# Fitting a nanobody to a mixed charged and nonpolar surface

A surface that mixes charged and nonpolar side chains sets a binder two tasks at once: it must shield hydrocarbon from water while giving polar partners to the charges it covers. This site, on a pyridoxamine 5'-phosphate oxidase N-terminal domain-containing protein, posed that problem across strands, loops and a helix.

Target sequence: MPELAEAEARRRFTAARVARLATVDEAGRPHQVPVVCVTVSAEGTGAADRIVTAVDHKPKTTARLKRLRNIAAHPAVCLLADAYDEDWDHLWWVRADGEASVLTPGAADPAVRQAHARAVGLLCAKYPQYRDDPPAGPVIAVTVRRWSGWQARAEPSGRRTPCTPVVPETHEE

Starting nanobody (VHH): EVQLVESGGGLVQTGDSLRLSCAASGSDIRFFEMAWFRQAPGKQRELVARVSVNGITYYADFAKVRFTISRDTAKQTVYLQMSSLRPEDTAVYYCAVDDLIEPYWGQGTQVTVSS

Structure prediction before any mutation:
């Protein structure tokens, strides 16, 4: 099973348009939703990479509150991005494991407001949909602790297929 | 604007302990990941330790056993407790706060460990 190097996993995650955010509720139950997100690279400074994603600012209170409550109780999260192809030699997935925090737009601390505004700017740059209606609600900021990934076939010619099952078939949300 | 002032550096002998302090102002450190980095002459700046917004600590391999990062949010101060110091720990030590744009750095405090 060819593992992806951390740098390659990061590159593929950064390019992905959709990821799945996993959180855990107070009782330890898993919760997962699709998200759009931006990776903020550390630029070789030794600082951790970050992933930012907006929480829907429109009033759908129950679902919005659950993610935030989960993070407050258990800040450990992960995000998964993958590719399905009918040629299974082209399958891959990448995962970021990290620690989440929440940036609120109306925070009293001006540096928190600046970090929130920066995250919104990055999301608007990556997603045209946000440019007309920028996210106005909280931003989840994930500090990445580990990048992981897998691909079915290593370049240039990974002929041998692992006996273990490949990535499970995904269902789009 | 966030301002960081490091202190507590100095000249010490191999095996000594030293506690560095980083006083923060202009922002509440509770909301940001705080870190210590160091830079030896002719080398690139490298991570020593981090403390997350949730209080979880992370260490570079060379620091895991000998160094402890902590913070006091009431005093708005971050600490680096260093023990069993070695000559290779000689460096300028920088406090940092990471706000998604780029780290803000203090001016640094010199630590020199003699043989």
């Amino acid at each position: 099973m060819p593992e992806l190097a951390e740098a390659e996993a990061r590159r593929r995650f950064t390019a992905a348009r959709v990821a799945r955010l996993a959180t855990v509720d107070e009782a330890g139950r898993p919760h997962q939703v699709p998200v759009v997100c931006v990776t903020v690279s550390a630029e070789g400074t030794g600082a951790a990479d970050r992933i930012v994603t907006a929480v829907d600012h429109k009033p759908k209170t129950t679902a919005r509150l659950k993610r935030l409550r989960n993070i407050a109780a258990h800040p450990a999260v992960c995000l998964l991005a993958d590719a399905y192809d009918e040629d299974w030699d082209h399958l891959w997935w990448v995962r970021a494991d990290g620690e989440a925090s929440v940036l609120t737009p109306g925070a009293a601390d001006p540096a928190v407001r600046q970090a929130h505004a920066r995250a919104v700017g990055l999301l608007c740059a990556k997603y045209p949909q946000y440019r007309d209606d920028p996210p106005a609600g909280p931003v989840i900021a994930v500090t990445v602790r580990r990048w992981s990934g897998w691909q079915a076939r290593a370049e240039p010619s990974g002929r041998r297929t692992p006996c273990t099952p490949v990535v499970p078939e995904t269902h789009e949300e | 604007e966030v301002q960081l002032v490091e202190s507590g550096g100095g000249l010490v002998q191999t095996g000594d302990s030293l506690r560095l302090s980083c006083a923060a102002s202009g922002s509440d450190i509770r909301f940001f990941e705080m870190a210590w980095f160091r830079q030896a002459p002719g080398k690139q700046r490298e991570l020593v330790a981090r403390v997350s917004v949730n209080g979880i600590t992370y260490y570079a391999d060379f620091a895991k056993v000998r160094f402890t990062i902590s913070r006091d949010t009431a005093k708005q101060t971050v600490y680096l407790q260093m023990s069993s110091l070695r000559p290779e720990d000689t460096a300028v030590y920088y406090c940092a706060v990471d706000d998604l744009i780029e780290p803000y750095w203090g001016q640094g405090t010199q630590v020199t460990v003699s043989s």

Numbering runs sequentially along each chain, without an antibody scheme. Every structure and every effect on binding described here came from computation, not experiment.

In the starting model, the binder's CDR1 loop lay against target Asp109, Ala111 and Val112, while CDR2 gathered around target Glu99. CDR3 reached between the strands and the helix. Binder Glu33 and Asp98 formed salt bridges with target Arg145 and Arg50, respectively. Each step altered the running best, initially this design, and replacements were carried forward only where stated.

## Step 1: D99E and L100N

Together, D99E and L100N made predicted binding much weaker. Binder Asp99 had only grazed target Ala115, whereas Leu100 had nestled against target Arg50, Val52 and Ala115. The variant could not be placed reliably. A polar amide may have suited those surroundings poorly, but the replacements were not separated.

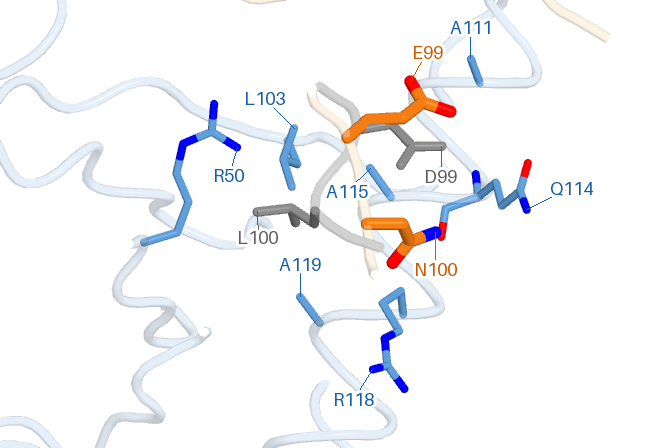
L100N and D99E, overlaid on the earlier pose near target Arg50, Ala115 and Arg118, with old side chains gray, new ones orange and target residues blue. Each close-up shows one of several predicted models, with close polar atoms joined by dashes; some don't hold up in repeat predictions, and the text doesn't count them.

## Step 2: S27G and E33S

Predicted affinity was far lower with S27G and E33S. The binder gave up both the hydroxyl of Ser27, a residue hydrogen-bonded to target Asp109, and the carboxylate that paired Glu33 with target Arg145. Either loss could have mattered, and no dependable arrangement emerged.

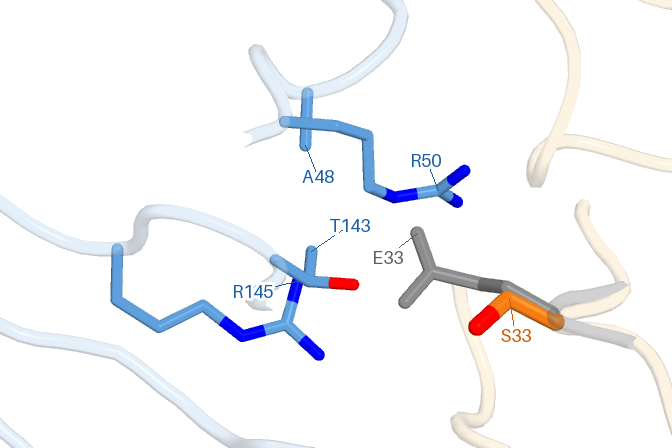
E33S, superimposed on the earlier pose beside target Thr143 and Arg145.

## Step 3: R50W

R50W was expected to reduce affinity greatly. The binder's own Arg50 had sat near target Arg145, bringing like charges together. Tryptophan removed that charge, yet left the binding geometry uncertain, perhaps because its broad, rigid ring did not fit.

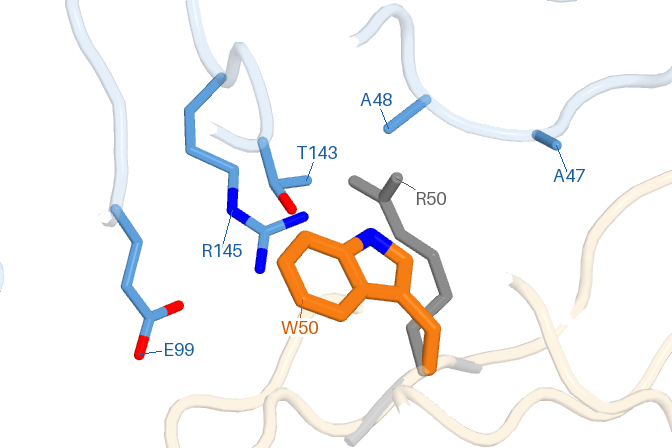
R50W, overlaid on the earlier pose near target Glu99 and Arg145.

## Step 4: L100F

With L100F, predicted binding was much stronger, and the variant became the running best. Leucine had touched target Arg50, Val52 and Ala115. Phenylalanine kept the Arg50 contact and lay across target strand residues Ser101, Leu103 and Ala141.

Nearby, binder Asp99 settled against target Ala115, and binder Ile101 reached target Leu122. The flat ring probably covered the strands more fully, outweighing a closer approach between the Arg50 residues of both chains.

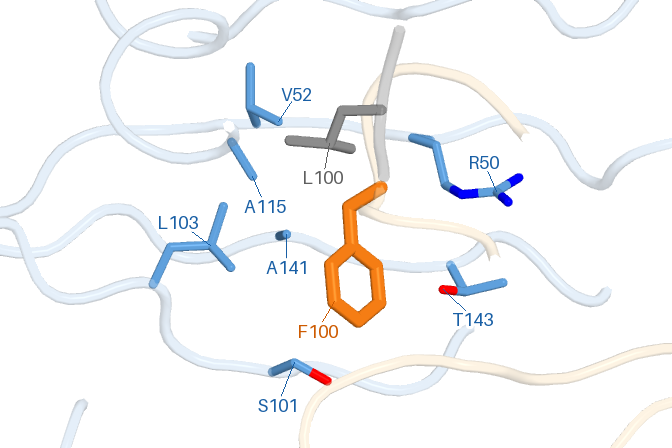
L100F among target Arg50, Ser101, Leu103 and Ala141.

## Step 5: I101V

I101V lowered predicted affinity. Binder Ile101 had spanned Ala115, Arg118, Ala119 and Leu122 on the target helix. Valine, one carbon smaller, retained only Arg118 and Ala119, suggesting that the extra reach had buried useful nonpolar surface.

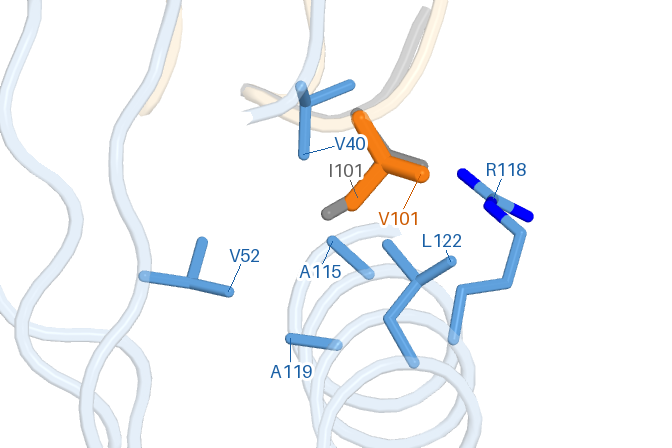
I101V beside target Ala115, Arg118, Ala119 and Leu122.

## Step 6: R50E and F100E

The pair R50E and F100E gave far weaker predicted binding. Acids might seem suited to the neighborhood of target Arg50 and Arg145, but no trustworthy complex resulted. Losing the binder's Phe100 ring and stripping water from a carboxylate could have cost more than charge attraction returned.

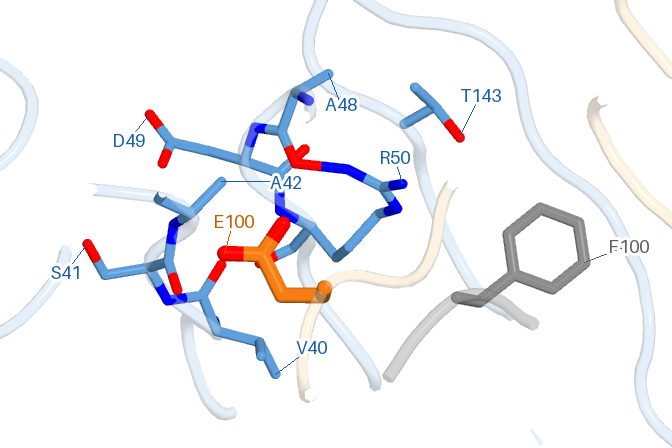
F100E, superimposed on the earlier pose near target Val40, Asp49 and Arg50.

## Step 7: Y58H and F100L

Combining Y58H with F100L was expected to reduce affinity sharply. Binder Tyr58 had hydrogen-bonded to target Glu99 and Arg145, a span the shorter histidine might not manage, while leucine withdrew the ring from the target strands. The variant's placement was uncertain, as was each replacement's share of the loss.

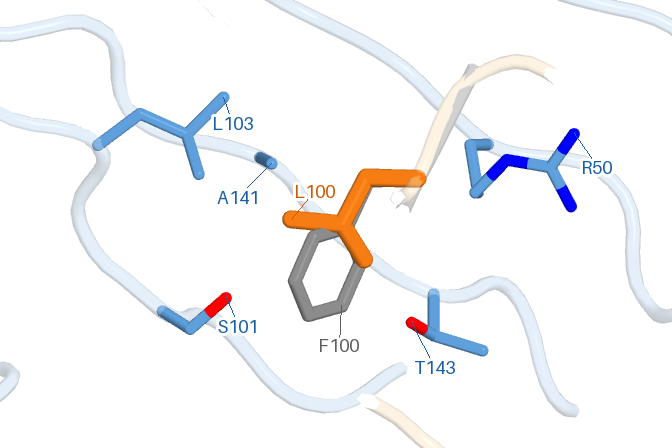
F100L with target Arg50, Ser101, Leu103 and Ala141.

## Step 8: R50L and S52Y

After R50L and S52Y, predicted affinity was much lower. Leucine removed a positive charge near target Arg145, while tyrosine replaced the binder's small Ser52, which had hydrogen-bonded to target Glu99. Crowding was plausible, although there was no reliable structure to show it.

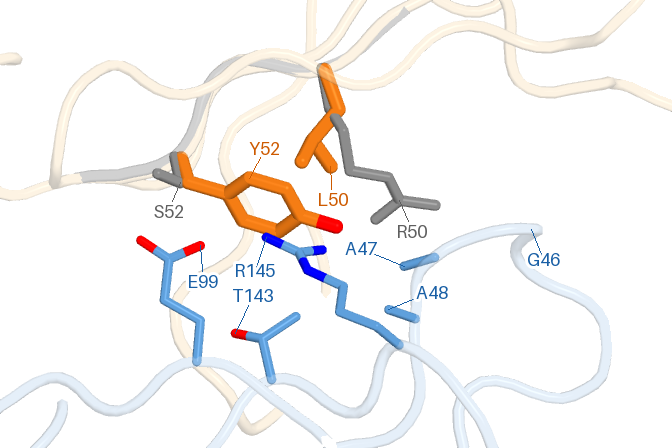
S52Y and R50L, overlaid on the earlier pose near target Glu99 and Arg145.

## Step 9: F32V and F100R

F32V with F100R greatly weakened predicted binding. The binder lost aromatic rings from separate patches: Phe32 from target Ala111 and Val112, and Phe100 from the strands. The new arginine may also have repelled target Arg50, but the variant's orientation remained unresolved.

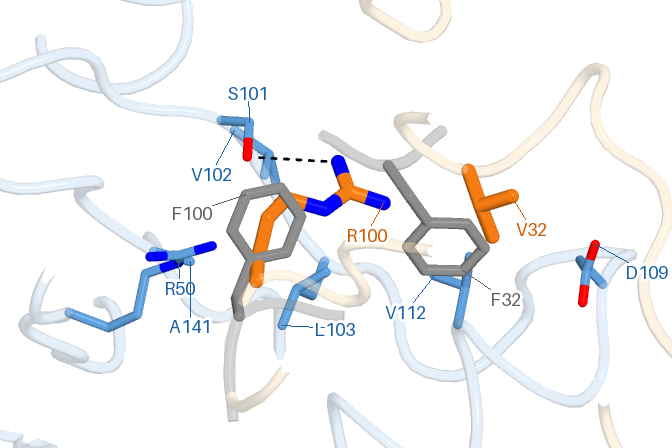
F100R and F32V near target Arg50, Leu103 and Val112.

## Step 10: S52R and Y104F

Predicted binding was much weaker with S52R and Y104F. Binder Arg52 made a salt bridge to target Glu99 but also approached target Arg145, and binder Asn54 lost its hold on target Pro75 and Glu99. Binder residue 104 stayed peripheral, brushing target Arg118 instead of Gln114. The salt bridge and contacts gained elsewhere apparently did not repay the disturbance.

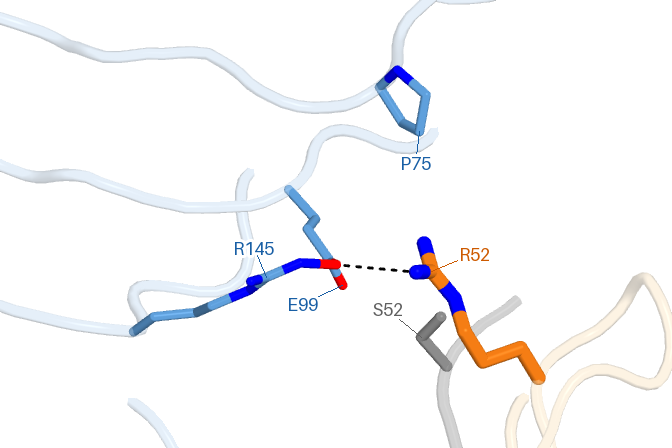
S52R beside target Pro75, Glu99 and Arg145.

## Step 11: F32W

F32W was expected to reduce affinity. Tryptophan preserved the contacts with target Ala111 and Val112 and added Ala115. However, binder Asp99 lost that same alanine, and binder Phe100 lost target Ser101. Although binder Arg50 found new loop contacts, the larger ring seemed to gain ground at CDR3's expense.

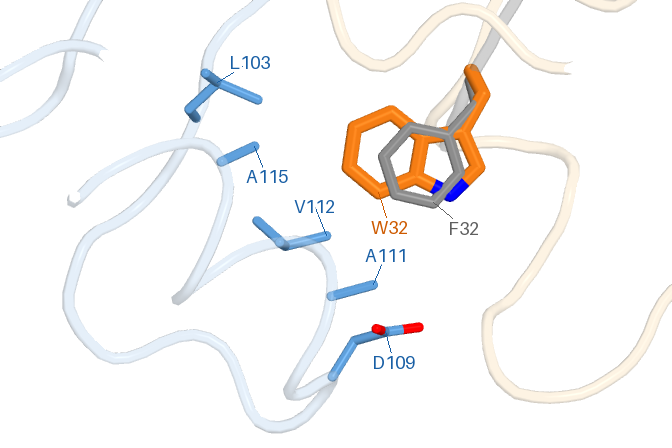
F32W against target Ala111, Val112 and Ala115.

## Step 12: F32I and I101V

Predicted affinity fell with F32I and I101V. Binder Ile32 only skimmed target Ala111, and binder Val101 left the helix for a glancing approach to target Val40 and Ser41. Binder Phe100 exchanged target Ser101 for Ala115. The smaller side chains may have let the interface shift, at a cost that new backbone hydrogen bonds did not recover.

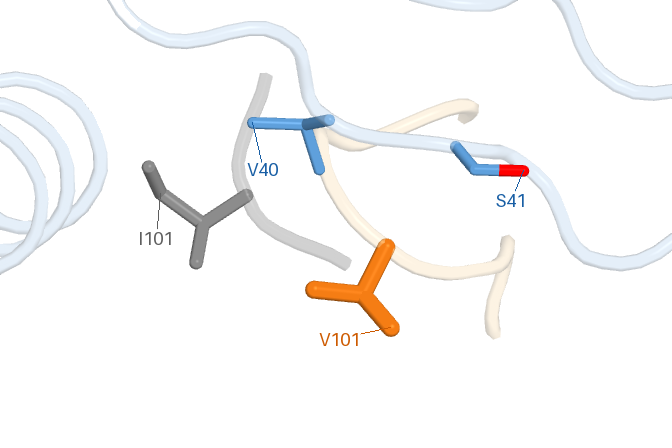
I101V near target Val40 and Ser41, with the old binder overlaid on the new pose.

## Step 13: S27T and D98Y

S27T and D98Y left predicted binding far weaker. Threonine could in principle have preserved the hydrogen bond to target Asp109, but tyrosine could not reproduce the salt bridge from binder Asp98 to target Arg50. That loss was a possible cause, although the paired replacements and an ill-defined complex left the question open.

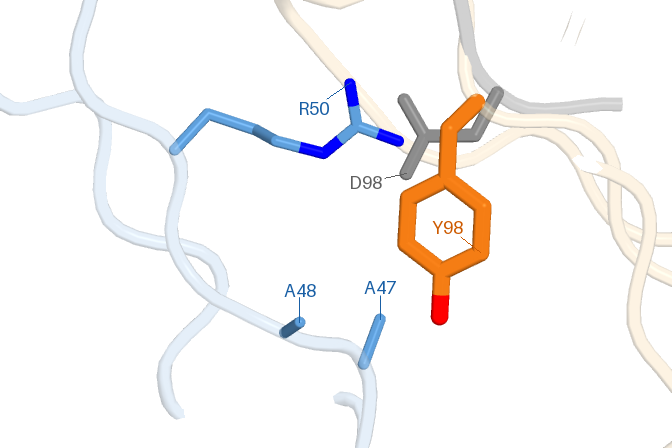
D98Y beside target Ala47, Ala48 and Arg50.

## Step 14: I56N and I101V

The combination of I56N and I101V had lower predicted affinity. Binder Asn56 turned a marginal contact with target Glu99 into a hydrogen bond, while binder Val101 again fell short of target Ala115 and Leu122. The added bond, presumably competing with water, did not appear to compensate.

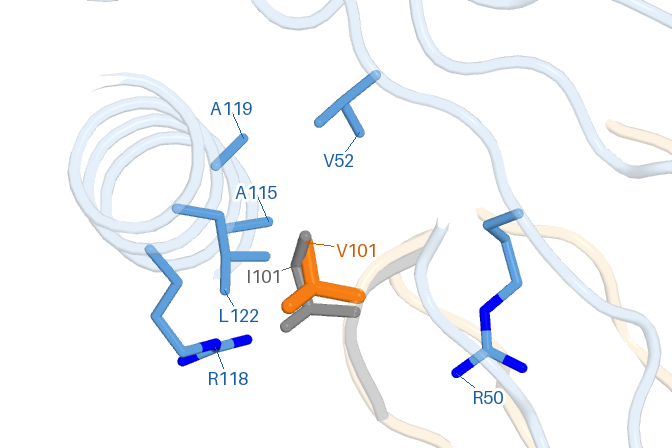
I101V among target Ala115, Arg118, Ala119 and Leu122.

## Step 15: N54H and P103I

N54H and P103I were expected to enhance affinity, and both joined L100F in the running best. Binder His54 stayed against target Pro75, though in this model it lacked asparagine's hydrogen bond to target Glu99. Binder Pro103 had scarcely reached target Thr45, whereas isoleucine rested on target Arg50.

The Arg50 residues of both chains also moved apart, and binder Phe37 gained target Ala47. Better packing and less repulsion could explain the gain, but neither replacement was tested alone.

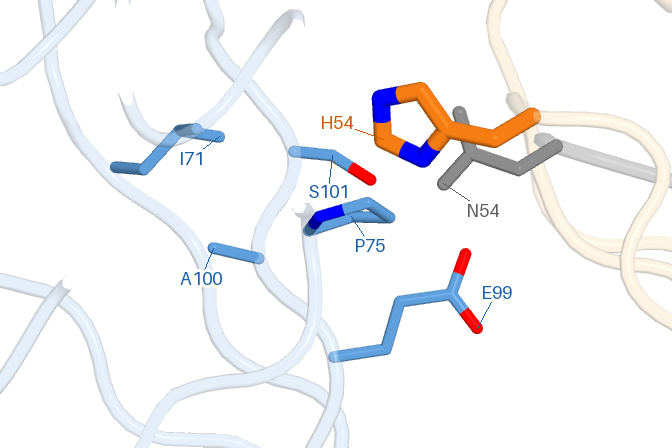
N54H near target Pro75, Glu99 and Ala100.

## Step 16: I56Y and D98E

With I56Y and D98E, predicted affinity dropped steeply. Binder Tyr56 added target Pro75 to the existing Glu99 contact. Binder Glu98 kept the salt bridge to target Arg50 and gained hydrogen bonds, including to the backbone of target Ala48. Binder Ile101 lost target Ala115, but the contacts, mostly gains, did not explain so large a decline.

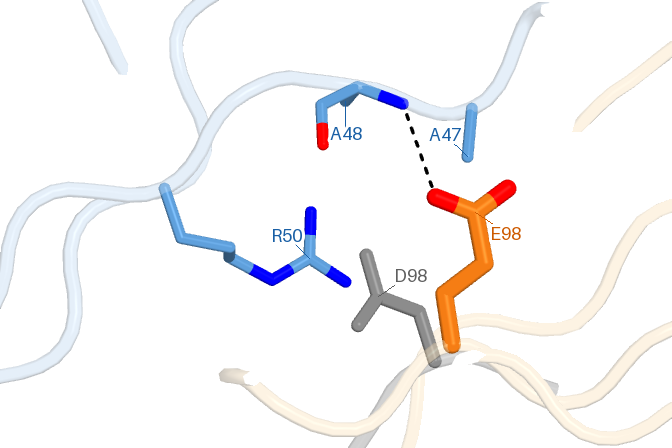
D98E with target Ala47, Ala48 and Arg50.

## Step 17: F100L

On its own, F100L made predicted binding weaker. Of the ring's partners on the target strands, leucine retained only Ala141. Binder Ile101 traded target Arg118 and Leu122 for Leu103, while binder Asp99 formed a salt bridge with that arginine. As in step 4, phenylalanine appeared both to cover the strands and to position its neighbor.

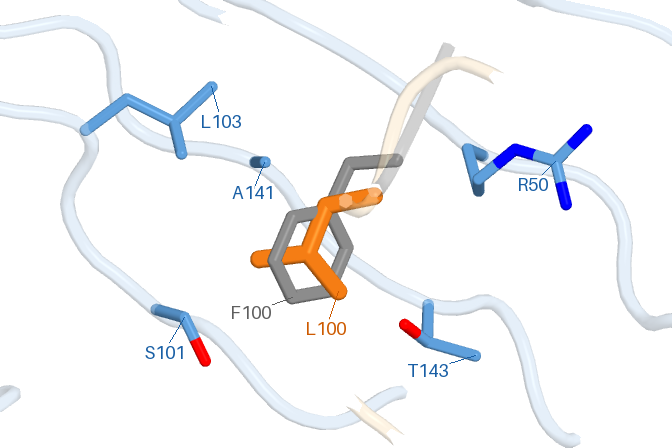
F100L beside target Arg50, Ser101, Leu103 and Ala141.

## Step 18: R50V and I101V

Predicted affinity was higher with R50V and I101V, and both entered the running best. Binder Val50 only grazed target Arg145 and no longer confronted it with a positive charge. Binder Val101 kept target Arg118 and Ala119 but gave up Ala115 and Leu122.

Since I101V alone had been unfavorable, relief of repulsion by a compact side chain was a reasonable inference. However, R50V was never isolated, and the background had changed since step 5.

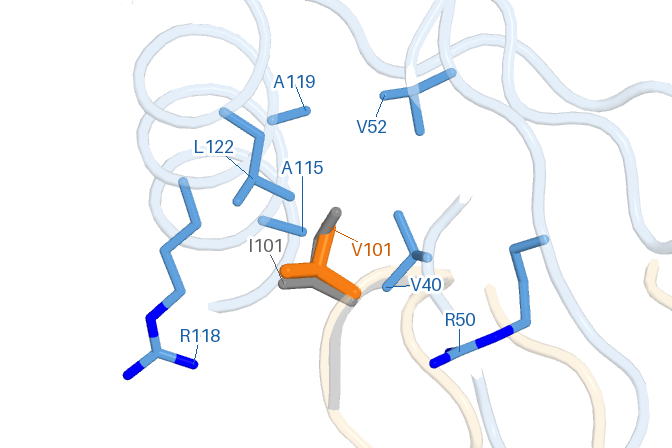
I101V near target Ala115, Arg118, Ala119 and Leu122.

## The resulting design: R50V, N54H, L100F, I101V and P103I

The design from step 18 was the best overall, with much stronger predicted binding than the start.

Final sequence: EVQLVESGGGLVQTGDSLRLSCAASGSDIRFFEMAWFRQAPGKQRELVAVVSVHGITYYADFAKVRFTISRDTAKQTVYLQMSSLRPEDTAVYYCAVDDFVEIYWGQGTQVTVSS

Its interface was modelled with confidence. Here binder His54 did hydrogen-bond to target Glu99, as well as to the backbone of target Ala100, and binder Glu102 and Tyr104 both engaged target Arg118.

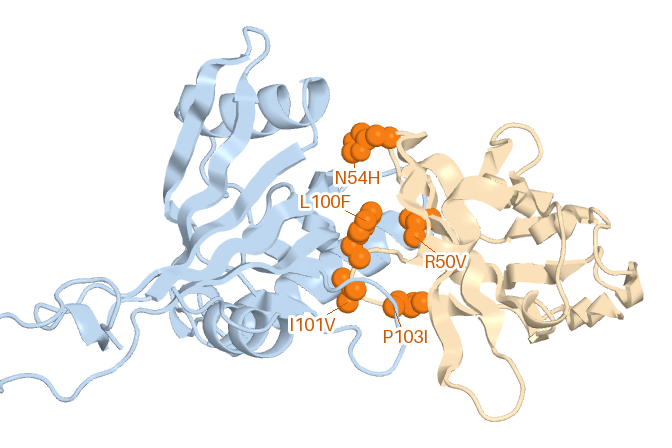
The whole final complex, with the target pale blue, the binder pale orange and side chains that differ from the start as orange spheres.

## What this target wants from a binder

The predictions most clearly favored phenylalanine at binder position 100, lying across the target strands. On the target helix, they preferred binder Phe32 to tryptophan, and Ile101 to valine when that replacement was made alone, although the best design carried valine.

Around these contacts, the favored designs kept binder Glu33 and Asp98 opposite target Arg145 and Arg50, with binder Ser52 and Tyr58 offering hydroxyls to target Glu99. The binder's His54 and Ile103 were favored as a pair, as was a small, neutral Val50 together with Val101.

The predictions argued against tryptophan at binder position 50. In combined replacements, they also disfavored polar or charged residues at binder position 100, bulky ones at 52, smaller ones at 32, and changes to the acids at 33 and 98. Added hydrogen bonds and salt bridges were no assurance of higher predicted affinity, particularly where existing packing was lost.